Researcher: How does a small helical binder cover a surface of phenylalanine, leucine and methionine side chains while also satisfying the polar groups around it? The target is an AraC-type DNA-binding protein from Belliella.

Target sequence: MLEENSNYKNFDLNLYTFAKMLGLSPRALSKIIHDSVKIGFRQFLNQFRIKKAIEFIQRHKDVYRVQKYAALVGYSSRVAFLNDFKNHLGQSPEIYLKLLSNIK

Starting binder: MEETLLGQQIREIARNLPQPVVQFLGKAIGKGMTPERKERQVNVLLEMGMSLDDVDAMLEFLEYQKRKSKYPENVQRLIAVYEEVKRRLQQ

This is the structural model for those sequences.
């Protein structure tokens, strides 16, 4: 009788799922984040994903292509990843990866 | 060793959470947790399909929150929820 449970193991983190995990309403969590850091929850969450992507790129360099790094940190949209990465670091992940490969 | 994507995301948040967010979350987590709400919360988490790694990542996050909270007994109430979820997943 648990036929519908098998599909939840790889869900993405968002306002509603994180609120459930914290035992809060989505409204309460959204307000806490906005009042604290003055950005929306999506932007707040994505900054952590980009920081992790930078760590992965620094560790693995040109072993993976950019689209693999985006997927490893939970982006389903390559365009969204490229934009957020550039906004965070000031350059595209392709250029960043190239610079790291040439420094050694 | 077997990190999930969700577990990775939770740990990254925990490592980098701004202090104002820590303070406001610490006030909210576990507030008003009755035994009935605890059992409902356990069921919600089980239905979400959290893995053992996801639960461990949340326990790490909540232990940090408890250390920083002015209301650690409230945070402990949610920790107890995750400990029960972990116990049920290991059965």
């Amino acid at each position: 009788m648990l036929e519908e449970n098998s599909n939840y193991k790889n869900f993405d983190l968002n306002l509603y799922t994180f609120a459930k995990m914290l035992g809060l309403s989505p409204r309460a969590l959204s307000k806490i984040i906005h009042d604290s850091v003055k950005i929306g929850f999506r932007q707040f969450l994505n900054q952590f994903r980009i920081k992790k992507a930078i760590e992965f790129i620094q560790r693995h360099k040109d072993v993976y292509r950019v689209q693999k790094y985006a997927a490893l940190v939970g982006y389903s949209s390559r365009v969204a990843f490229l934009n957020d990465f550039k906004n965070h670091l000031g350059q595209s992940p392709e250029i960043y990866l190239k610079l790291l490969s040439n420094i050694k | 060793m077997e990190e999930t994507l969700l577990g990775q995301q939770i740990r990254e948040i925990a490592r980098n959470l701004p202090q104002p967010v820590v303070q406001f979350l610490g006030k909210a987590i576990g507030k008003g947790m009755t035994p009935e709400r605890k059992e409902r919360q356990v069921n919600v988490l089980l239905e979400m399909g959290m893995s053992l790694d996801d639960v461990d990542a949340m326990l790490e996050f909540l232990e940090y929150q408890k250390r920083k909270s002015k209301y650690p007994e409230n945070v402990q109430r949610l920790i107890a929820v995750y400990e029960e979820v972990k116990r049920r997943l290991q059965q």

Modeller: It has to match both shape and polarity. Every structure and change in binding here is computed, and none is confirmed by measurement.

Researcher: Each replacement is made in the binder, on the running best. Ile13, in helix 1, touches target Leu45 and Phe48. What does Ile13 to Tyr do?

Modeller: It greatly impairs predicted binding. Tyrosine meets target Phe18 and Phe44 instead, and the binder shifts, probably because the ring is too bulky here.

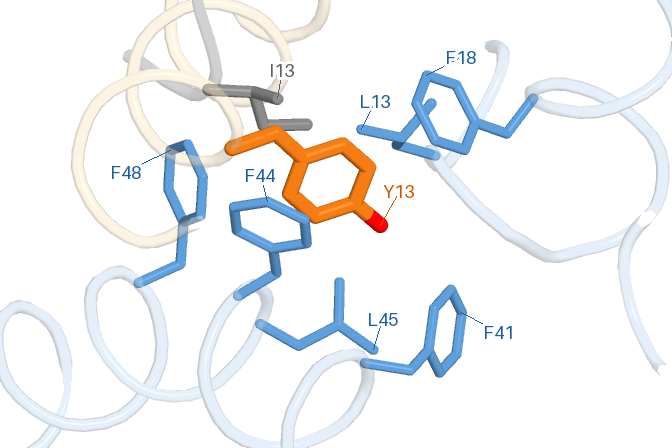
Ile13 to Tyr near target Phe18, Phe44, Leu45 and Phe48, with the old side chain gray, the new one orange and target residues blue. Only one of the repeated predictions is pictured each time, with dashes for its possible hydrogen bonds; the description keeps to bonds found in a majority of the models.

Researcher: Gln41, in helix 3, hydrogen-bonds to the backbone of target Lys20. Would Gln41 to Leu beat the running best?

Modeller: Probably not; it is predicted to fall far short. No reliable binding arrangement emerges. Leucine cannot supply that hydrogen bond, which may help locate the helix.

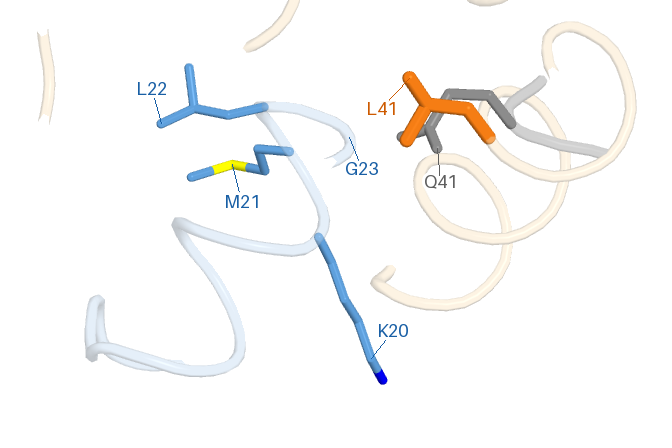
Gln41 to Leu, overlaid on the earlier pose, near target Lys20 and Met21.

Researcher: Glu12, in helix 1, lies against target Phe48 and Lys52, close to Glu55. Is Glu12 to Tyr a gain-of-binding variant?

Modeller: Yes, it gains predicted binding and becomes the running best. Tyrosine keeps those contacts, adds target Lys51 and hydrogen-bonds to Glu55. It likely helps by removing repulsion between like charges and covering more surface.

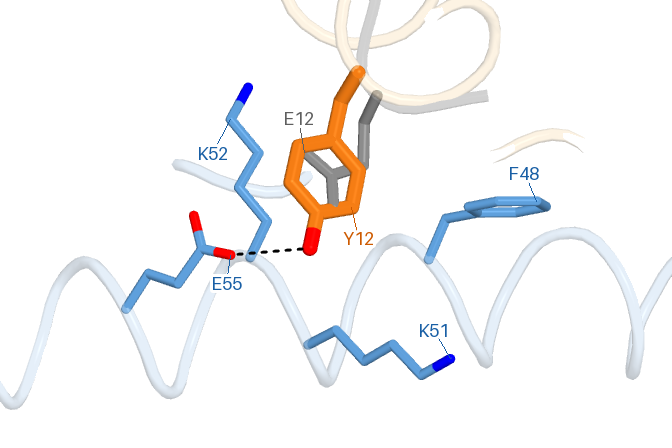
Glu12 to Tyr beside target Phe48, Lys51, Lys52 and Glu55.

Researcher: Gln9, in the same helix, now touches target Leu13 and hydrogen-bonds to Arg49. Explain what Gln9 to Leu does.

Modeller: It enhances predicted binding and is carried forward. Leucine nestles among target Leu13, Leu45, Phe48 and Arg49, where nonpolar packing seems worth more than the hydrogen bond. The binder shifts, and its Tyr12 trades target Glu55 for a hydrogen bond to the Phe44 backbone.

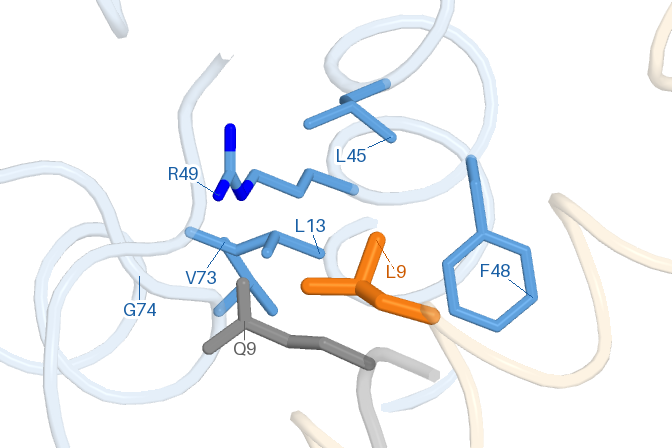
Gln9 to Leu among target Leu13, Leu45, Phe48 and Arg49.

Researcher: Ile13 now rests on target Phe18, Phe41 and Leu45. If Ile13 to Met were built, would it win?

Modeller: Probably not; its predicted binding is weaker. Methionine exchanges target Phe41 for Phe48, and the pose moves. As with tyrosine, compact, branched isoleucine seems the better fit.

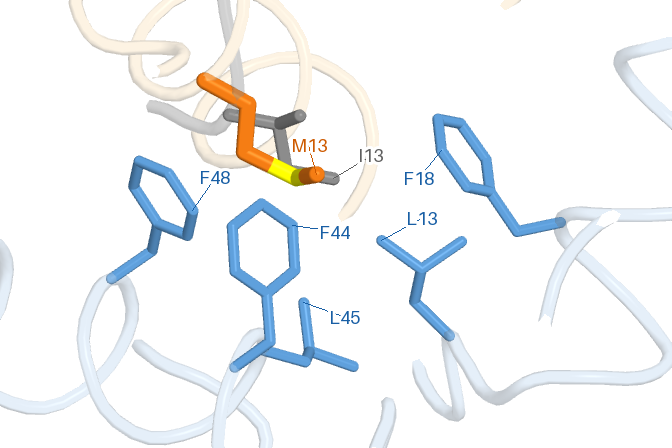
Ile13 to Met, with the old binder overlaid on the new pose, near target Phe18, Leu45 and Phe48.

Researcher: Leu6, in helix 1, contacts target Phe11 and Leu13, while loop residue Met50 grazes target Met21. Do Leu6 to Phe and Met50 to Lys together count as a gain?

Modeller: No, predicted binding is neutral, so neither is kept. Phenylalanine adds target Met21, and lysine hydrogen-bonds to the backbone of target Asn10. Contacts lost elsewhere may offset these.

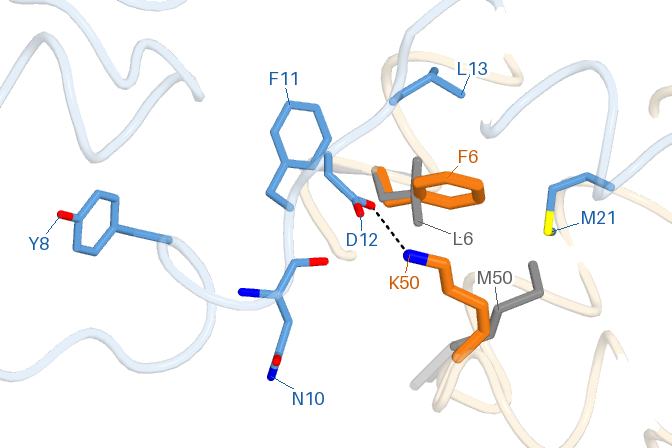
Leu6 to Phe and Met50 to Lys near target Asn10, Phe11, Leu13 and Met21.

Researcher: Tyr82, in helix 5, hydrogen-bonds to the backbone of target Met21. What follows from Tyr82 to Arg?

Modeller: Predicted binding drops sharply. Arginine finds no lasting contact, and the binder moves. The rigid ring probably positions its hydroxyl in a way that a flexible, charged chain cannot imitate.

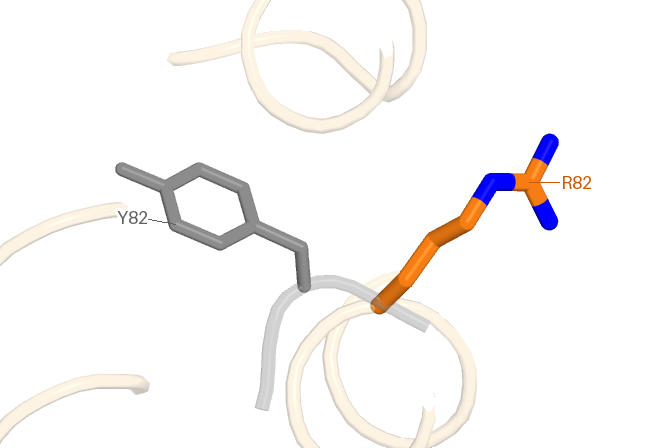
Tyr82 to Arg, with the old binder overlaid on the new pose and no target residue near enough to draw.

Researcher: Ala28, in helix 2, touches target Leu24. Would Ala28 to Ile outdo the running best?

Modeller: Probably not; they are predicted to be even, and alanine stays. Isoleucine touches only the same leucine, so its extra bulk apparently adds little.

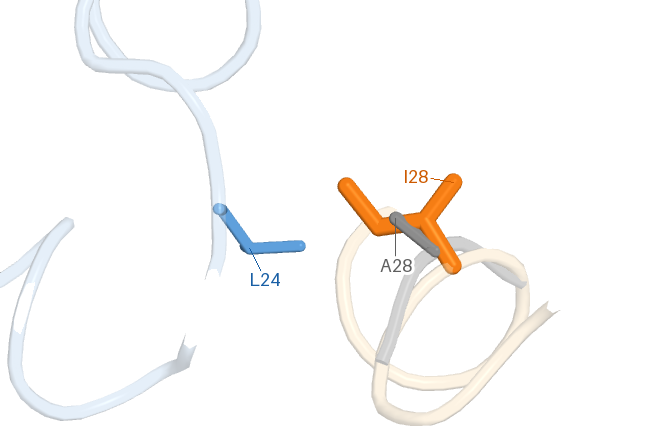
Ala28 to Ile beside target Leu24.

Researcher: Tyr12 contacts target Phe44 and Phe48, with that backbone hydrogen bond, and loop residue Pro18 meets target Ser36 and Val37. Is Tyr12 to Trp with Pro18 to Tyr a gain?

Modeller: No, it is a large predicted loss. Tryptophan lies on target Phe48 and Lys52 without the hydrogen bond, while the new tyrosine only brushes Val37. Either replacement could be responsible.

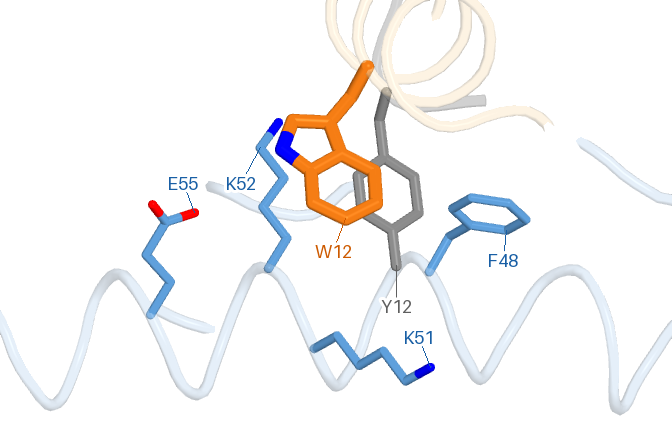
Tyr12 to Trp, with the old binder overlaid on the new pose, near target Phe48 and Lys52.

Researcher: Loop residue Gly49 has no stable target contact, and Leu62, in helix 4, skims target Leu22. Explain the effect of Gly49 to Met with Leu62 to Phe.

Modeller: They severely impair predicted binding, leaving no dependable pose. Such sparse contacts don't explain it; the binder's own fold may be disturbed.

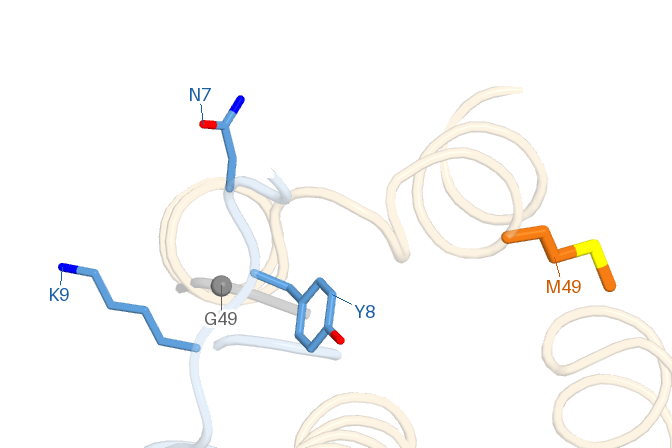
Gly49 to Met, overlaid on the earlier pose, near target Asn7, Tyr8 and Lys9.

Researcher: Ile13 sits in its nonpolar pocket, and Met48, in helix 3, covers target Phe11, Thr17, Lys20 and Met21. Would Ile13 to Lys with Met48 to Lys come out ahead?

Modeller: Probably not; the prediction puts it far behind. The complex has no convincing arrangement. Burying charge on oily surface is probably costly, though the two effects cannot be separated.

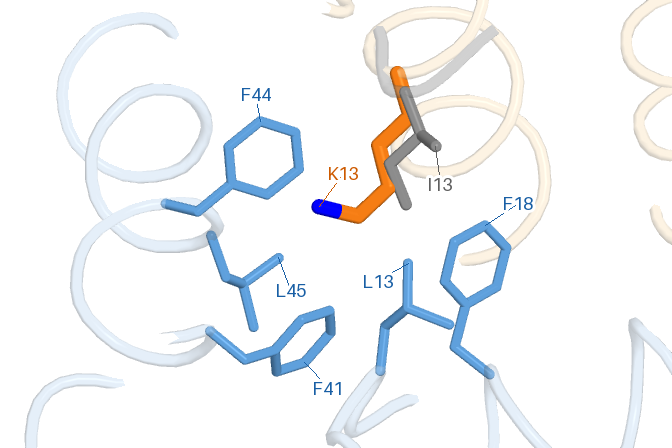
Ile13 to Lys near target Phe18, Phe41 and Leu45.

Researcher: Leu6 touches target Phe11 and Leu13. Gln8, also in helix 1, contacts target Phe48 and hydrogen-bonds to Lys52. Should Leu6 to Pro with Gln8 to Glu be considered a gain?

Modeller: Yes, the pair gains predicted binding and becomes the running best. Proline meets target Asn10 and Phe11. Glutamate forms a salt bridge with target Lys52 and a hydrogen bond to Tyr8, and binder Leu5 makes a backbone-to-backbone hydrogen bond with that tyrosine. Charge pairing and a better-seated helix start may both contribute, since proline is tolerated in a helix's first turn. Neither replacement is isolated.

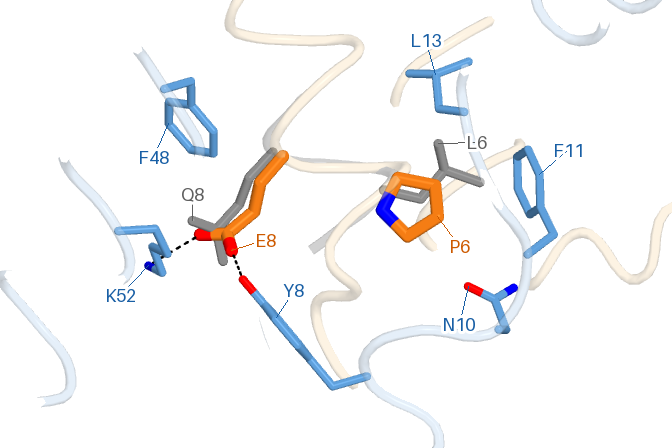
Leu6 to Pro and Gln8 to Glu near target Tyr8, Asn10, Phe11 and Lys52.

Researcher: Met48 now contacts target Phe11, Thr17 and Met21. What does Met48 to Gln do?

Modeller: It leaves predicted binding essentially unchanged, and methionine stays. Glutamine still reaches target Phe11 and Met21, so an uncharged chain of similar length may suffice.

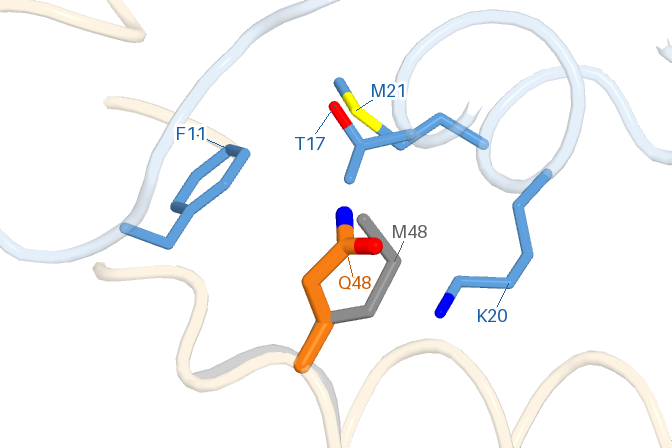
Met48 to Gln near target Phe11, Thr17 and Met21.

Researcher: Pro6 lies against target Asn10 and Phe11. Would Pro6 to Trp beat the running best?

Modeller: Probably not; it is predicted to fall well short. Tryptophan touches target Lys9, Phe11, Leu13 and Met21, but binder Leu5 loses its hold on target Tyr8 and Lys9, backbone bond included. Phenylalanine was tolerated in a pair before that bond formed, so the likely problem is disrupting this arrangement.

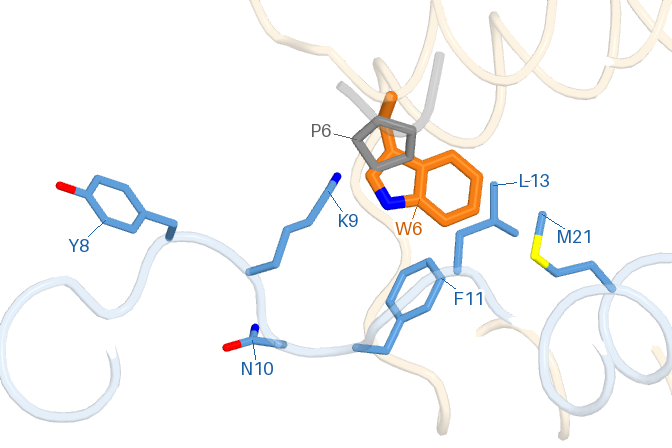
Pro6 to Trp near target Tyr8, Lys9, Phe11, Leu13 and Met21.

Researcher: Leu9 contacts target Leu13, Leu45, Phe48 and Arg49, while Arg15, further along helix 1, just reaches target Phe48. Does Leu9 to Thr with Arg15 to Lys count as a gain?

Modeller: No, it loses much predicted binding. Threonine retains only target Leu13, and lysine makes no persistent contact. An underfilled pocket would agree with the earlier glutamine comparison, although the lysine may contribute.

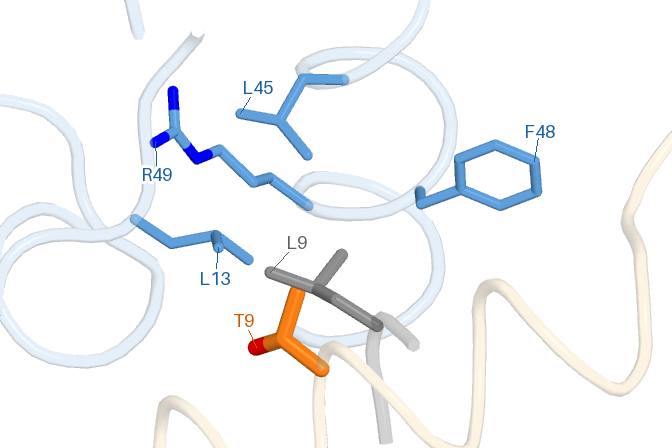
Leu9 to Thr among target Leu13, Leu45, Phe48 and Arg49.

Researcher: Loop residue Ile29 touches target Leu22, and Gln41 still bonds to the backbone of target Lys20. Explain what Ile29 to Phe with Gln41 to Ile does.

Modeller: It greatly impairs predicted binding, and no credible pose remains. Like leucine before it, isoleucine removes the hydrogen bond, which could be enough. The phenylalanine's role is unresolved.

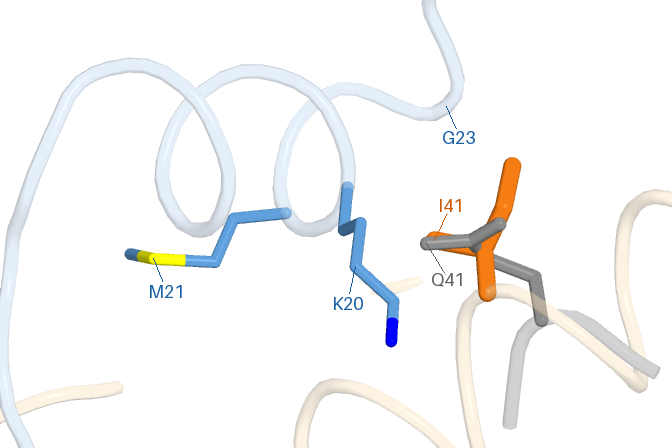
Gln41 to Ile, overlaid on the earlier pose, near target Lys20 and Met21.

Researcher: Leu25, in helix 2, rests on target Leu22. Assuming Leu25 to Pro were built, would it bind better?

Modeller: Probably not; it is expected to be far weaker. The binder has no well-defined placement. Proline lacks the backbone amide hydrogen and, this far into a helix, probably distorts it.

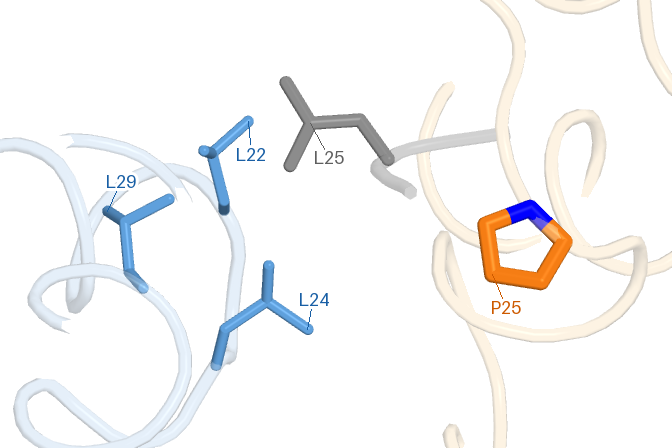
Leu25 to Pro, overlaid on the earlier pose, near target Leu22, Leu24 and Leu29.

Researcher: Glu2, near the amino terminus, makes no regular target contact, and Phe24, in helix 2, touches target Ala28 and Ile32. Is Glu2 to Ala with Phe24 to Tyr a gain?

Modeller: No, predicted binding is about the same, and neither is kept. Alanine stays clear of the target, and tyrosine retains target Ile32, apparently gaining nothing from its hydroxyl.

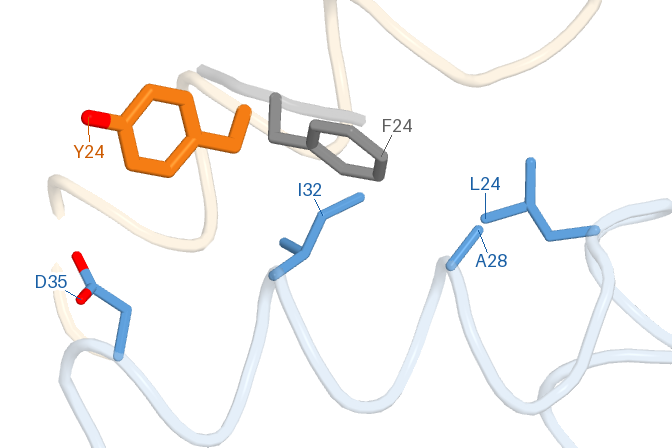
Phe24 to Tyr near target Ala28 and Ile32.

Researcher: Which design is best overall, and what does this target want?

Modeller: The best carries Leu6 to Pro, Gln8 to Glu, Gln9 to Leu and Glu12 to Tyr. It is predicted to bind far better than the start, with a confidently modelled interface.

Final binder: MEETLPGELIRYIARNLPQPVVQFLGKAIGKGMTPERKERQVNVLLEMGMSLDDVDAMLEFLEYQKRKSKYPENVQRLIAVYEEVKRRLQQ

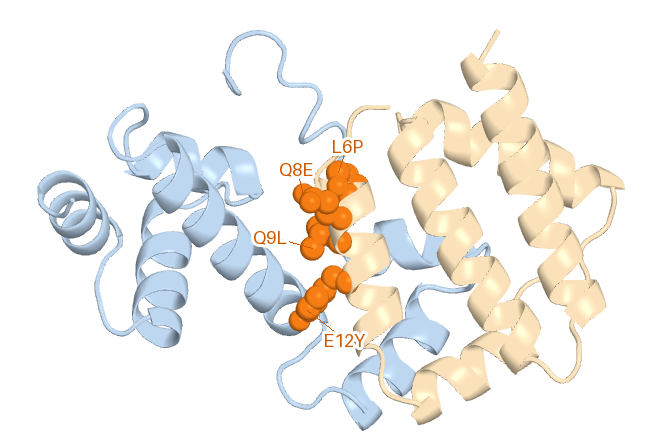
The whole final complex, with the target pale blue, the binder pale orange and side chains that differ from the start as orange spheres.

Modeller: The predictions favor a closely fitted helix 1: leucine at binder position 9 and isoleucine at 13 in the nonpolar patch around target Leu45, with tyrosine at 12 against target Phe44 and Phe48. They favor binder Pro6 and Glu8 as a pair, engaging the target's loop around Tyr8 and its Lys52. Elsewhere, they favor keeping binder Gln41 and Tyr82 to hydrogen-bond with the target backbone at Lys20 and Met21, and nonpolar side chains such as binder Leu25 over target Leu22. Binder positions 28 and 48 allow some latitude.

They disfavor large rings at binder position 13, tryptophan at 6, short or polar residues at 9, proline inside helix 2 and, less certainly, buried charge. Added bulk appears useful only when it preserves the packing and backbone hydrogen bonds around it.